# Side-chain substitutions in a minibinder against a SmpA/OmlA domain protein

The target was the lipoprotein SmpA/OmlA domain-containing protein of Luteolibacter pohnpeiensis.

Target sequence: MKNQSPTTPKDAASEVQPAVPKLTEAQRADIKLMWETVQMQGGSKRKASSDRAQEAAHRVFSSISLTGLTRVQVISLLGDPEKASDSLYNFPFYPAPKGELVYRFDTGSYGWQFNISFDQRGRVIKVKSLGIE

Starting binder sequence: MERLSEEEARELAEEARAWFLRRFGVELRLAREPFPGIVRLVLARRRDPNGRRVNVQVNQDGEVYVLYAVRGEPKYLEFESPEEHREWLASA

Backbone model:
């Protein structure tokens, strides 16, 4: 009979960093599409998310699990929201809490904001979806 | 907490609608949501001449997000459950 000291089982290690998800071609296309902008009616100098970009953003945030990713991994996957088109004017009413990563998509008639919270180890623990008017 | 039905989410949102009417005299309406499972209330007047804003959102997990600027600085409140939200409504 072999006697071996048990090593720590893989399922008991608990602190394994999750792998960045592999995206389907459709998911990669939606990530590109969600950044599409259009000129607002009425001659506004600010740009808005197109309707299809808004819909793509909802598919991205509902179908791609971000839990456990670092901030850098999220930005690498989805793009840097600080460098993306800003369709929301300067709208201080909607919160951008310190430490959260915020993706905002506003068509000019309605919009959505996705706020990503991180735990003490810098890993995604929650994604909030907030309607914008 | 068990997931709320759409009807339950609308009832929770209605409690907030009643509170805003009592507290500030402002009427809210349901916003049309393109995505199921979220109930959102906004000011009934599309273009409020006083610049007032309200956004109340309830999801199927029973979380409630309340953003408003009716008098004074904008306020943002998060409630993790219907019970927490109701406690705030009763005390505010």
């Amino acid at each position: 009979m072999k006697n071996q000291s048990p090593t720590t089982p893989k399922d008991a290690a608990s602190e394994v960093q999750p792998a960045v998800p592999k995206l389907t071609e459709a998911q990669r296309a939606d990530i590109k599409l969600m950044w599409e902008t259009v000129q607002m009616q009425g001659g506004s100098k600010r740009k808005a998310s197109s309707d299809r970009a808004q819909e793509a953003a909802h598919r991205v945030f509902s179908s791609i699990s971000l839990t456990g990713l670092t901030r850098v991994q999220v930005i690498s996957l989805l793009g840097d929201p600080e460098k993306a088109s800003d369709s929301l004017y300067n709208f201080p009413f909607y919160p951008a809490p310190k430490g959260e990563l915020v993706y905002r998509f506003d068509t000019g008639s309605y919009g959505w904001q996705f706020n990503i919270s991180f735990d003490q180890r810098g890993r995604v623990i929650k994604v909030k979806s907030l309607g914008i008017e | 907490m068990e997931r709320l039905s759409e009807e339950e989410a609308r009832e929770l949102a209605e409690e907030a609608r009643a509170w805003f009417l009592r507290r500030f005299g402002v009427e809210l309406r349901l916003a049309r949501e393109p995505f199921p499972g979220i109930v959102r209330l906004v000011l009934a007047r599309r273009r409020d001449p006083n610049g007032r804003r309200v956004n109340v959102q309830v999801n199927q997990d029973g979380e409630v997000y309340v953003l408003y600027a009716v008098r004074g600085e904008p306020k943002y409140l998060e409630f993790e459950s219907p019970e927490e939200h109701r406690e705030w409504l009763a005390s505010a």

All structures and outcomes here were predicted by computer, and none was measured in an assay.

## 1. R40Q

R40Q performed about the same in silico as the template, the best design so far. On the binder's second strand, arginine had rested against target G131, whereas glutamine only grazed G131, I132 and E133. Hydrogen bonds gained and lost elsewhere may have balanced out, and the template stayed unchanged.

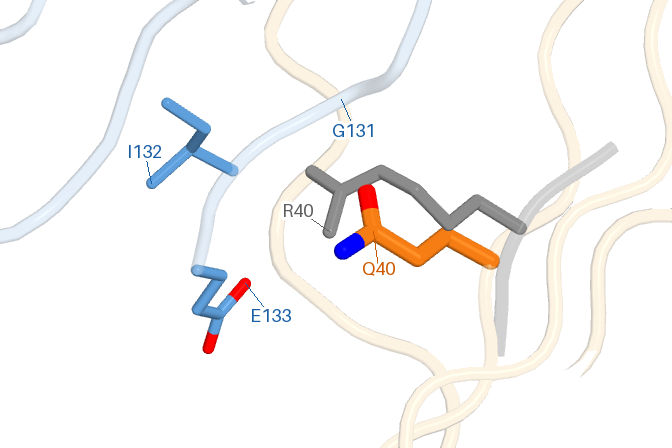
R40Q beside target G131, I132 and E133, with the old side chain gray, the new one orange and target residues blue. In every panel, a dashed line is a polar contact in that particular model; the description keeps to bonds found in a majority of the models.

## 2. R29H/Q57H/E63D

R29H/Q57H/E63D was expected to reduce affinity. In the template's strands, R29 and E63 formed salt bridges with target E133 and K126, while Q57 hydrogen-bonded to the target backbone at S129 and G131. The replacements may have lacked the necessary reach, but no reliable complex emerged to show this.

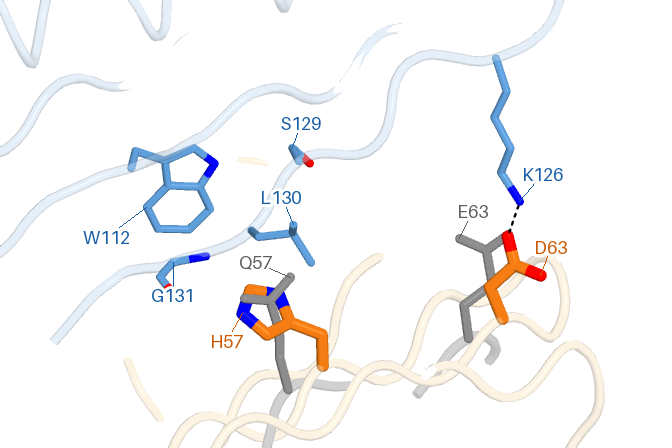
Q57H and E63D with target W112, K126, S129, L130 and G131.

## 3. Y76H

Y76H outperformed the template in silico and replaced it. Tyrosine on the binder's fifth strand had packed against target P95. Histidine kept that contact and added hydrogen bonds to the backbone of P92 and F93, suggesting that a compact ring with polar nitrogens suited this target loop.

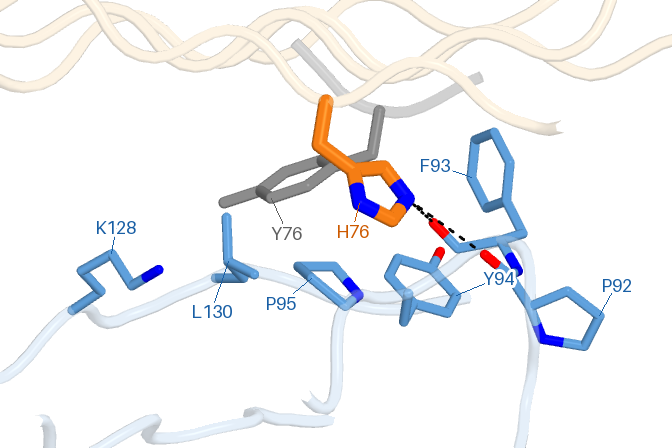
Y76H with target P92, F93, Y94, P95, K128 and L130.

## 4. P74M

P74M underperformed in silico. The binder's loop proline had touched target P92 and F93, but methionine reached only P92, and binder E78 lost its packing against target K128. The rigid proline may have helped hold the neighboring strand in place.

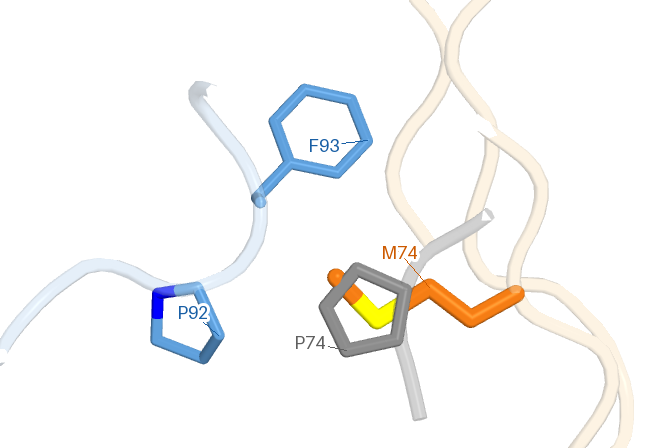
P74M beside target P92 and F93.

## 5. R52N

R52N was expected to lower affinity. Neither side chain at this binder loop position touched the target consistently, so the contacts offered no explanation.

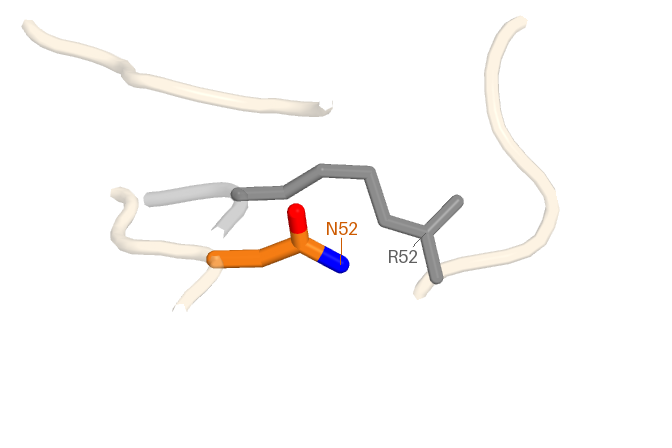
R52N, with no target residue close enough to be drawn.

## 6. R53K/E63D/Y65R/E78P

With R53K/E63D/Y65R/E78P, predicted affinity fell sharply and the binder could not be placed reliably. In the template, R53 lay against target F93, Y65 covered K128 and L130, and E63 and E78 paired with K126 and K128. Adding positive charge near these lysines and putting proline in a strand were both plausible liabilities.

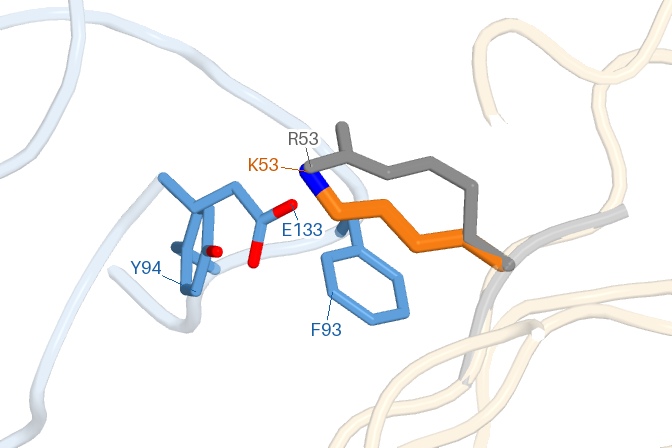
R53K laid onto the earlier design's pose, with target F93, Y94 and E133.

## 7. F35V/V54S/Y65N

F35V/V54S/Y65N underperformed by a wide margin in silico, leaving the binding mode uncertain. Binder F35 had packed against target Q54 and W112, and Y65 against K128 and L130, while V54 only brushed F93. Losing both aromatic rings probably removed useful packing surface.

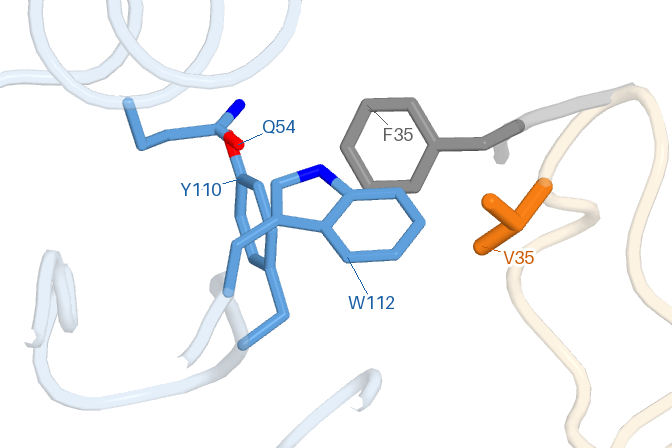
F35V laid onto the earlier design's pose, with target Q54, Y110 and W112.

## 8. A9M/F35Q/R40Q

A9M/F35Q/R40Q was expected to enhance affinity and became the template. In the binder loop, Q35 preserved the phenylalanine's packing on target W112 and added a hydrogen bond to the G111 backbone. Q40 gave up the salt bridge that arginine now made with target E133, but bonded to the G131 backbone. Position 9, in the first helix, made no lasting contact.

Amides bonding to exposed backbone offered a plausible explanation. R40Q alone had been neutral in an earlier template, however, and no substitution could be credited individually.

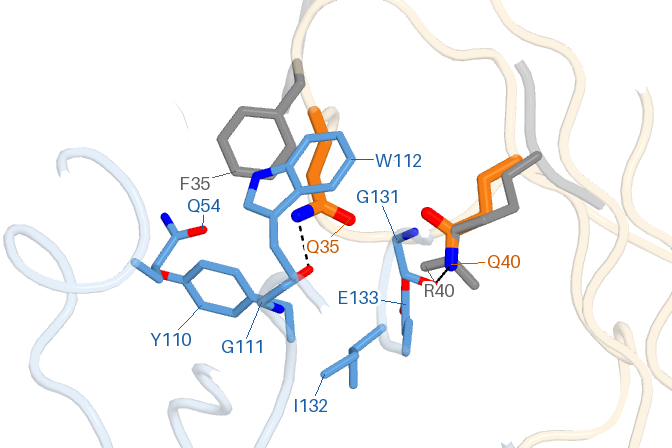
F35Q and R40Q with target Q54, Y110, G111, W112, G131, I132 and E133.

## 9. R32L/I38L/Y68K/E78R

A large loss of affinity was predicted for R32L/I38L/Y68K/E78R, which yielded no dependable complex. Binder R32 had made a backbone hydrogen bond to target E133, I38 had packed on W112, and Y68 had grazed F93. E78R replaced the acidic partner of target K128 with a like charge, one possible cause among several.

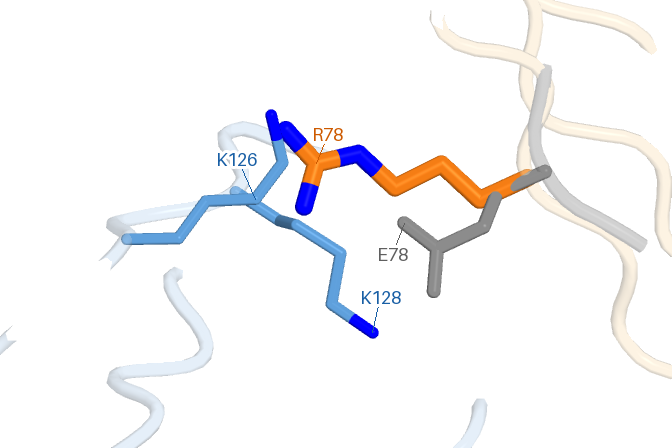
E78R laid onto the earlier design's pose, with target K126 and K128.

## 10. E33Y/R53H/E63D

E33Y/R53H/E63D greatly underperformed in silico, although most contacts survived. Binder Y33 still packed on target Y110 and gained a backbone hydrogen bond to E133, while D63 retained the K126 salt bridge. H53 stayed against target F93 but lost the arginine's hydrogen bond to N90. These modest differences did not clearly account for so large a drop.

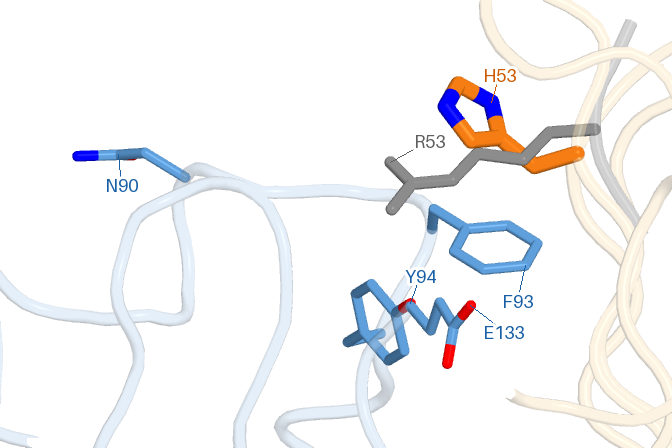
R53H with target N90, F93, Y94 and E133.

## 11. A31H/E33P/R52N/L67F

A31H/E33P/R52N/L67F outperformed the template in silico and was carried forward. On the binder's fourth strand, F67 kept the leucine's contacts with target F93, Y94 and P95 and extended to L130, plausibly filling this hydrophobic patch more completely. In the binder loop, H31 packed against target E133, which alanine had only grazed, and P33 kept the contact with Y110.

Binder R53 gained a salt bridge to target E133 as R29 and R32 lost their bonds to it, and Q40 lost its hydrogen bond to G131. N52 still made no stable contact. Since R52N had been unfavorable alone, it may simply have been carried by the others.

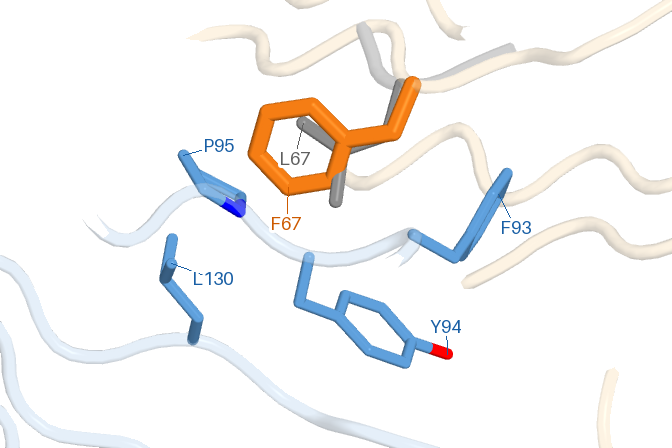
L67F with target F93, Y94, P95 and L130.

## 12. Y65H

Y65H was expected to reduce affinity. Tyrosine on the binder's fourth strand had spanned target K128 and L130, whereas histidine touched only L130. Binder Q57 also lost its packing on L130, and H76 its hydrogen bond to target F93. The larger ring seemed to support neighboring contacts as well as its own.

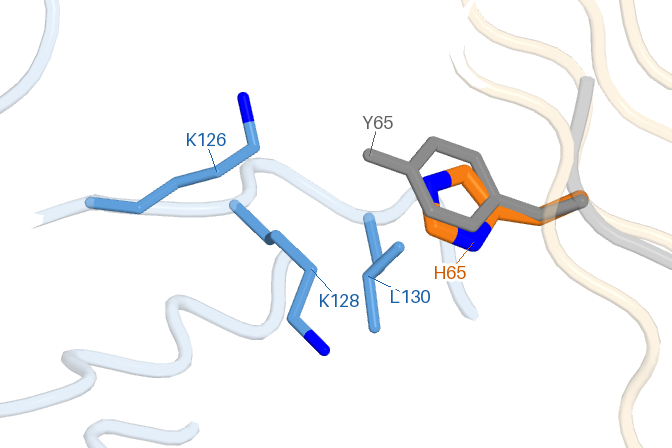
Y65H with target K126, K128 and L130.

## 13. Q40Y

Q40Y underperformed in silico. Tyrosine kept the packing on target G131 and added a hydrogen bond to the I132 backbone, while binder H31 gained contacts with target S109 and Y110. The richer set of contacts left the decline unexplained.

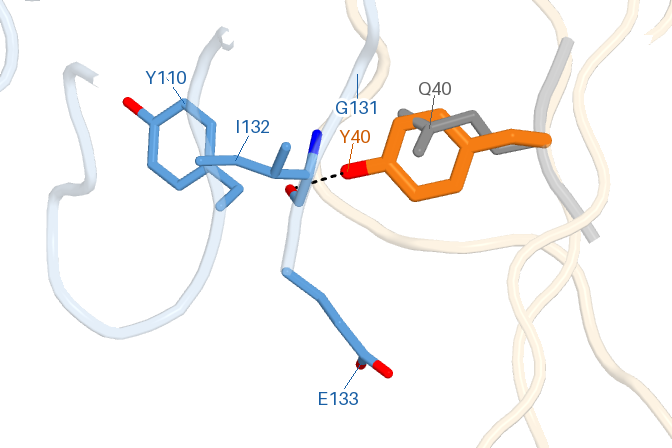
Q40Y with target Y110, G131, I132 and E133.

## 14. Q35F/Q40T/A69F/H76D

Q35F/Q40T/A69F/H76D was expected to reduce affinity greatly, and no trustworthy arrangement was found. The substitutions removed Q35 and H76, which had bonded to the target backbone at G111 and F93. They also shortened the side chain facing target G131 and added bulk beside F93. Any of these could have contributed.

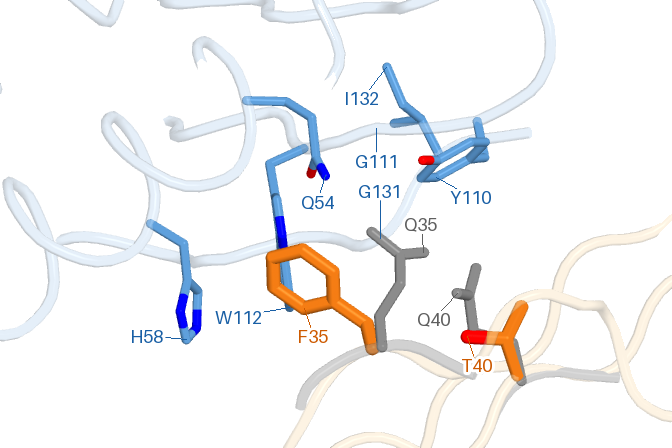
Q35F and Q40T laid onto the earlier design's pose, with target Q54, H58, Y110, G111, W112, G131 and I132.

## 15. Q57Y

Q57Y underperformed severely in silico, with no well-defined complex. Glutamine on the binder's third strand had packed on target L130 and hydrogen-bonded to the G131 backbone. Histidine here had also accompanied an uncertain complex in design 2, suggesting that a ring could not stand in for the slender, flexible amide.

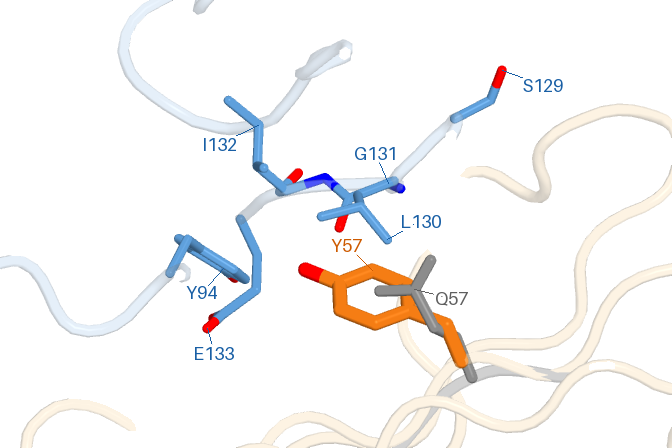
Q57Y laid onto the earlier design's pose, with target Y94, S129, L130, G131, I132 and E133.

## 16. R53L/E63N/Y65L

For R53L/E63N/Y65L, predicted affinity dropped steeply and the binder's position was unresolved. Neutral side chains could not preserve the salt bridges from binder R53 to target E133 and from binder E63 to target K126. Leucine also offered less surface than tyrosine to target K128 and L130. The combination did not reveal which loss mattered most.

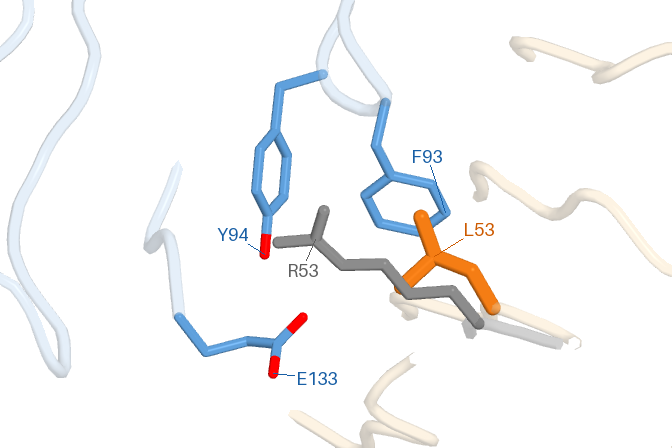
R53L laid onto the earlier design's pose, with target F93, Y94 and E133.

## 17. Q35Y/I38V/A69Y/P74F

Q35Y/I38V/A69Y/P74F substantially underperformed in silico. Binder Y35 retained the contacts with target G111 and W112, Y69 only skimmed F93, and F74 gained packing on P92 and F93. The shorter V38, on the second strand, lost the isoleucine's contact with target W112. That loss may have mattered, but it was not tested alone.

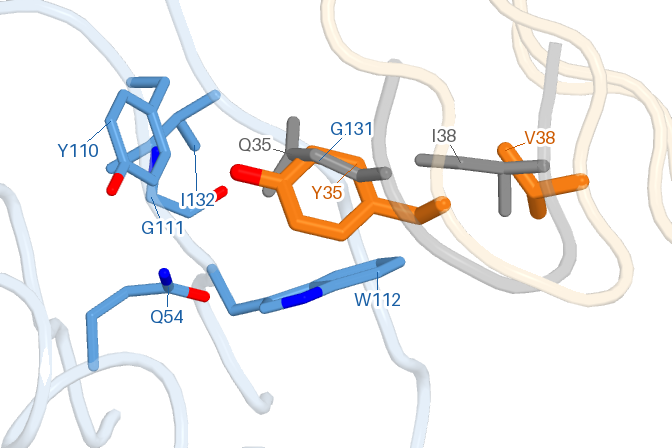
Q35Y and I38V with target Q54, Y110, G111, W112, G131 and I132.

## The final design

Design 11 was the best overall and far outperformed the starting binder in silico, with a confidently predicted interface. It carried A9M/A31H/E33P/F35Q/R40Q/R52N/L67F/Y76H.

Final binder sequence: MERLSEEEMRELAEEARAWFLRRFGVELRLHRPPQPGIVQLVLARRRDPNGNRVNVQVNQDGEVYVFYAVRGEPKHLEFESPEEHREWLASA

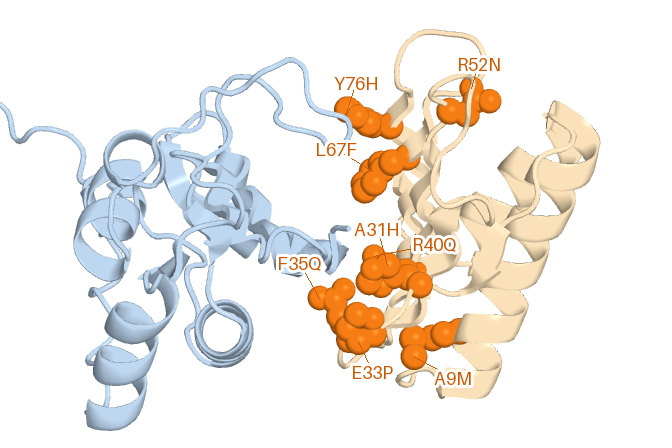
The whole final complex, with the target pale blue, the binder pale orange and side chains that differ from the start as orange spheres.

## What the target wanted from a binder

The predictions favored broad rings over the target's F93, Y94, P95, K128 and L130, supplied by binder F67 and Y65. Around target W112 and Y110, they favored the close packing of binder I38, P36 and P33.

Exposed target backbone suited polar side chains of the right shape: binder H76 at F93, Q57 at G131 and Q35 at G111. The preferred design also matched charges, with binder E63 and E78 facing target K126 and K128, and binder R53 facing target E133. Single substitutions supported H76, Q57 and Y65 most directly, while the other preferences rested on combinations or modelled contacts.

The predictions argued against a ring at binder position 57, a smaller side chain at 65, tyrosine at 40 and methionine at 74. They also disfavored combinations that removed salt bridges or placed positive charge opposite the target's lysines. Additional contacts alone did not ensure higher predicted affinity.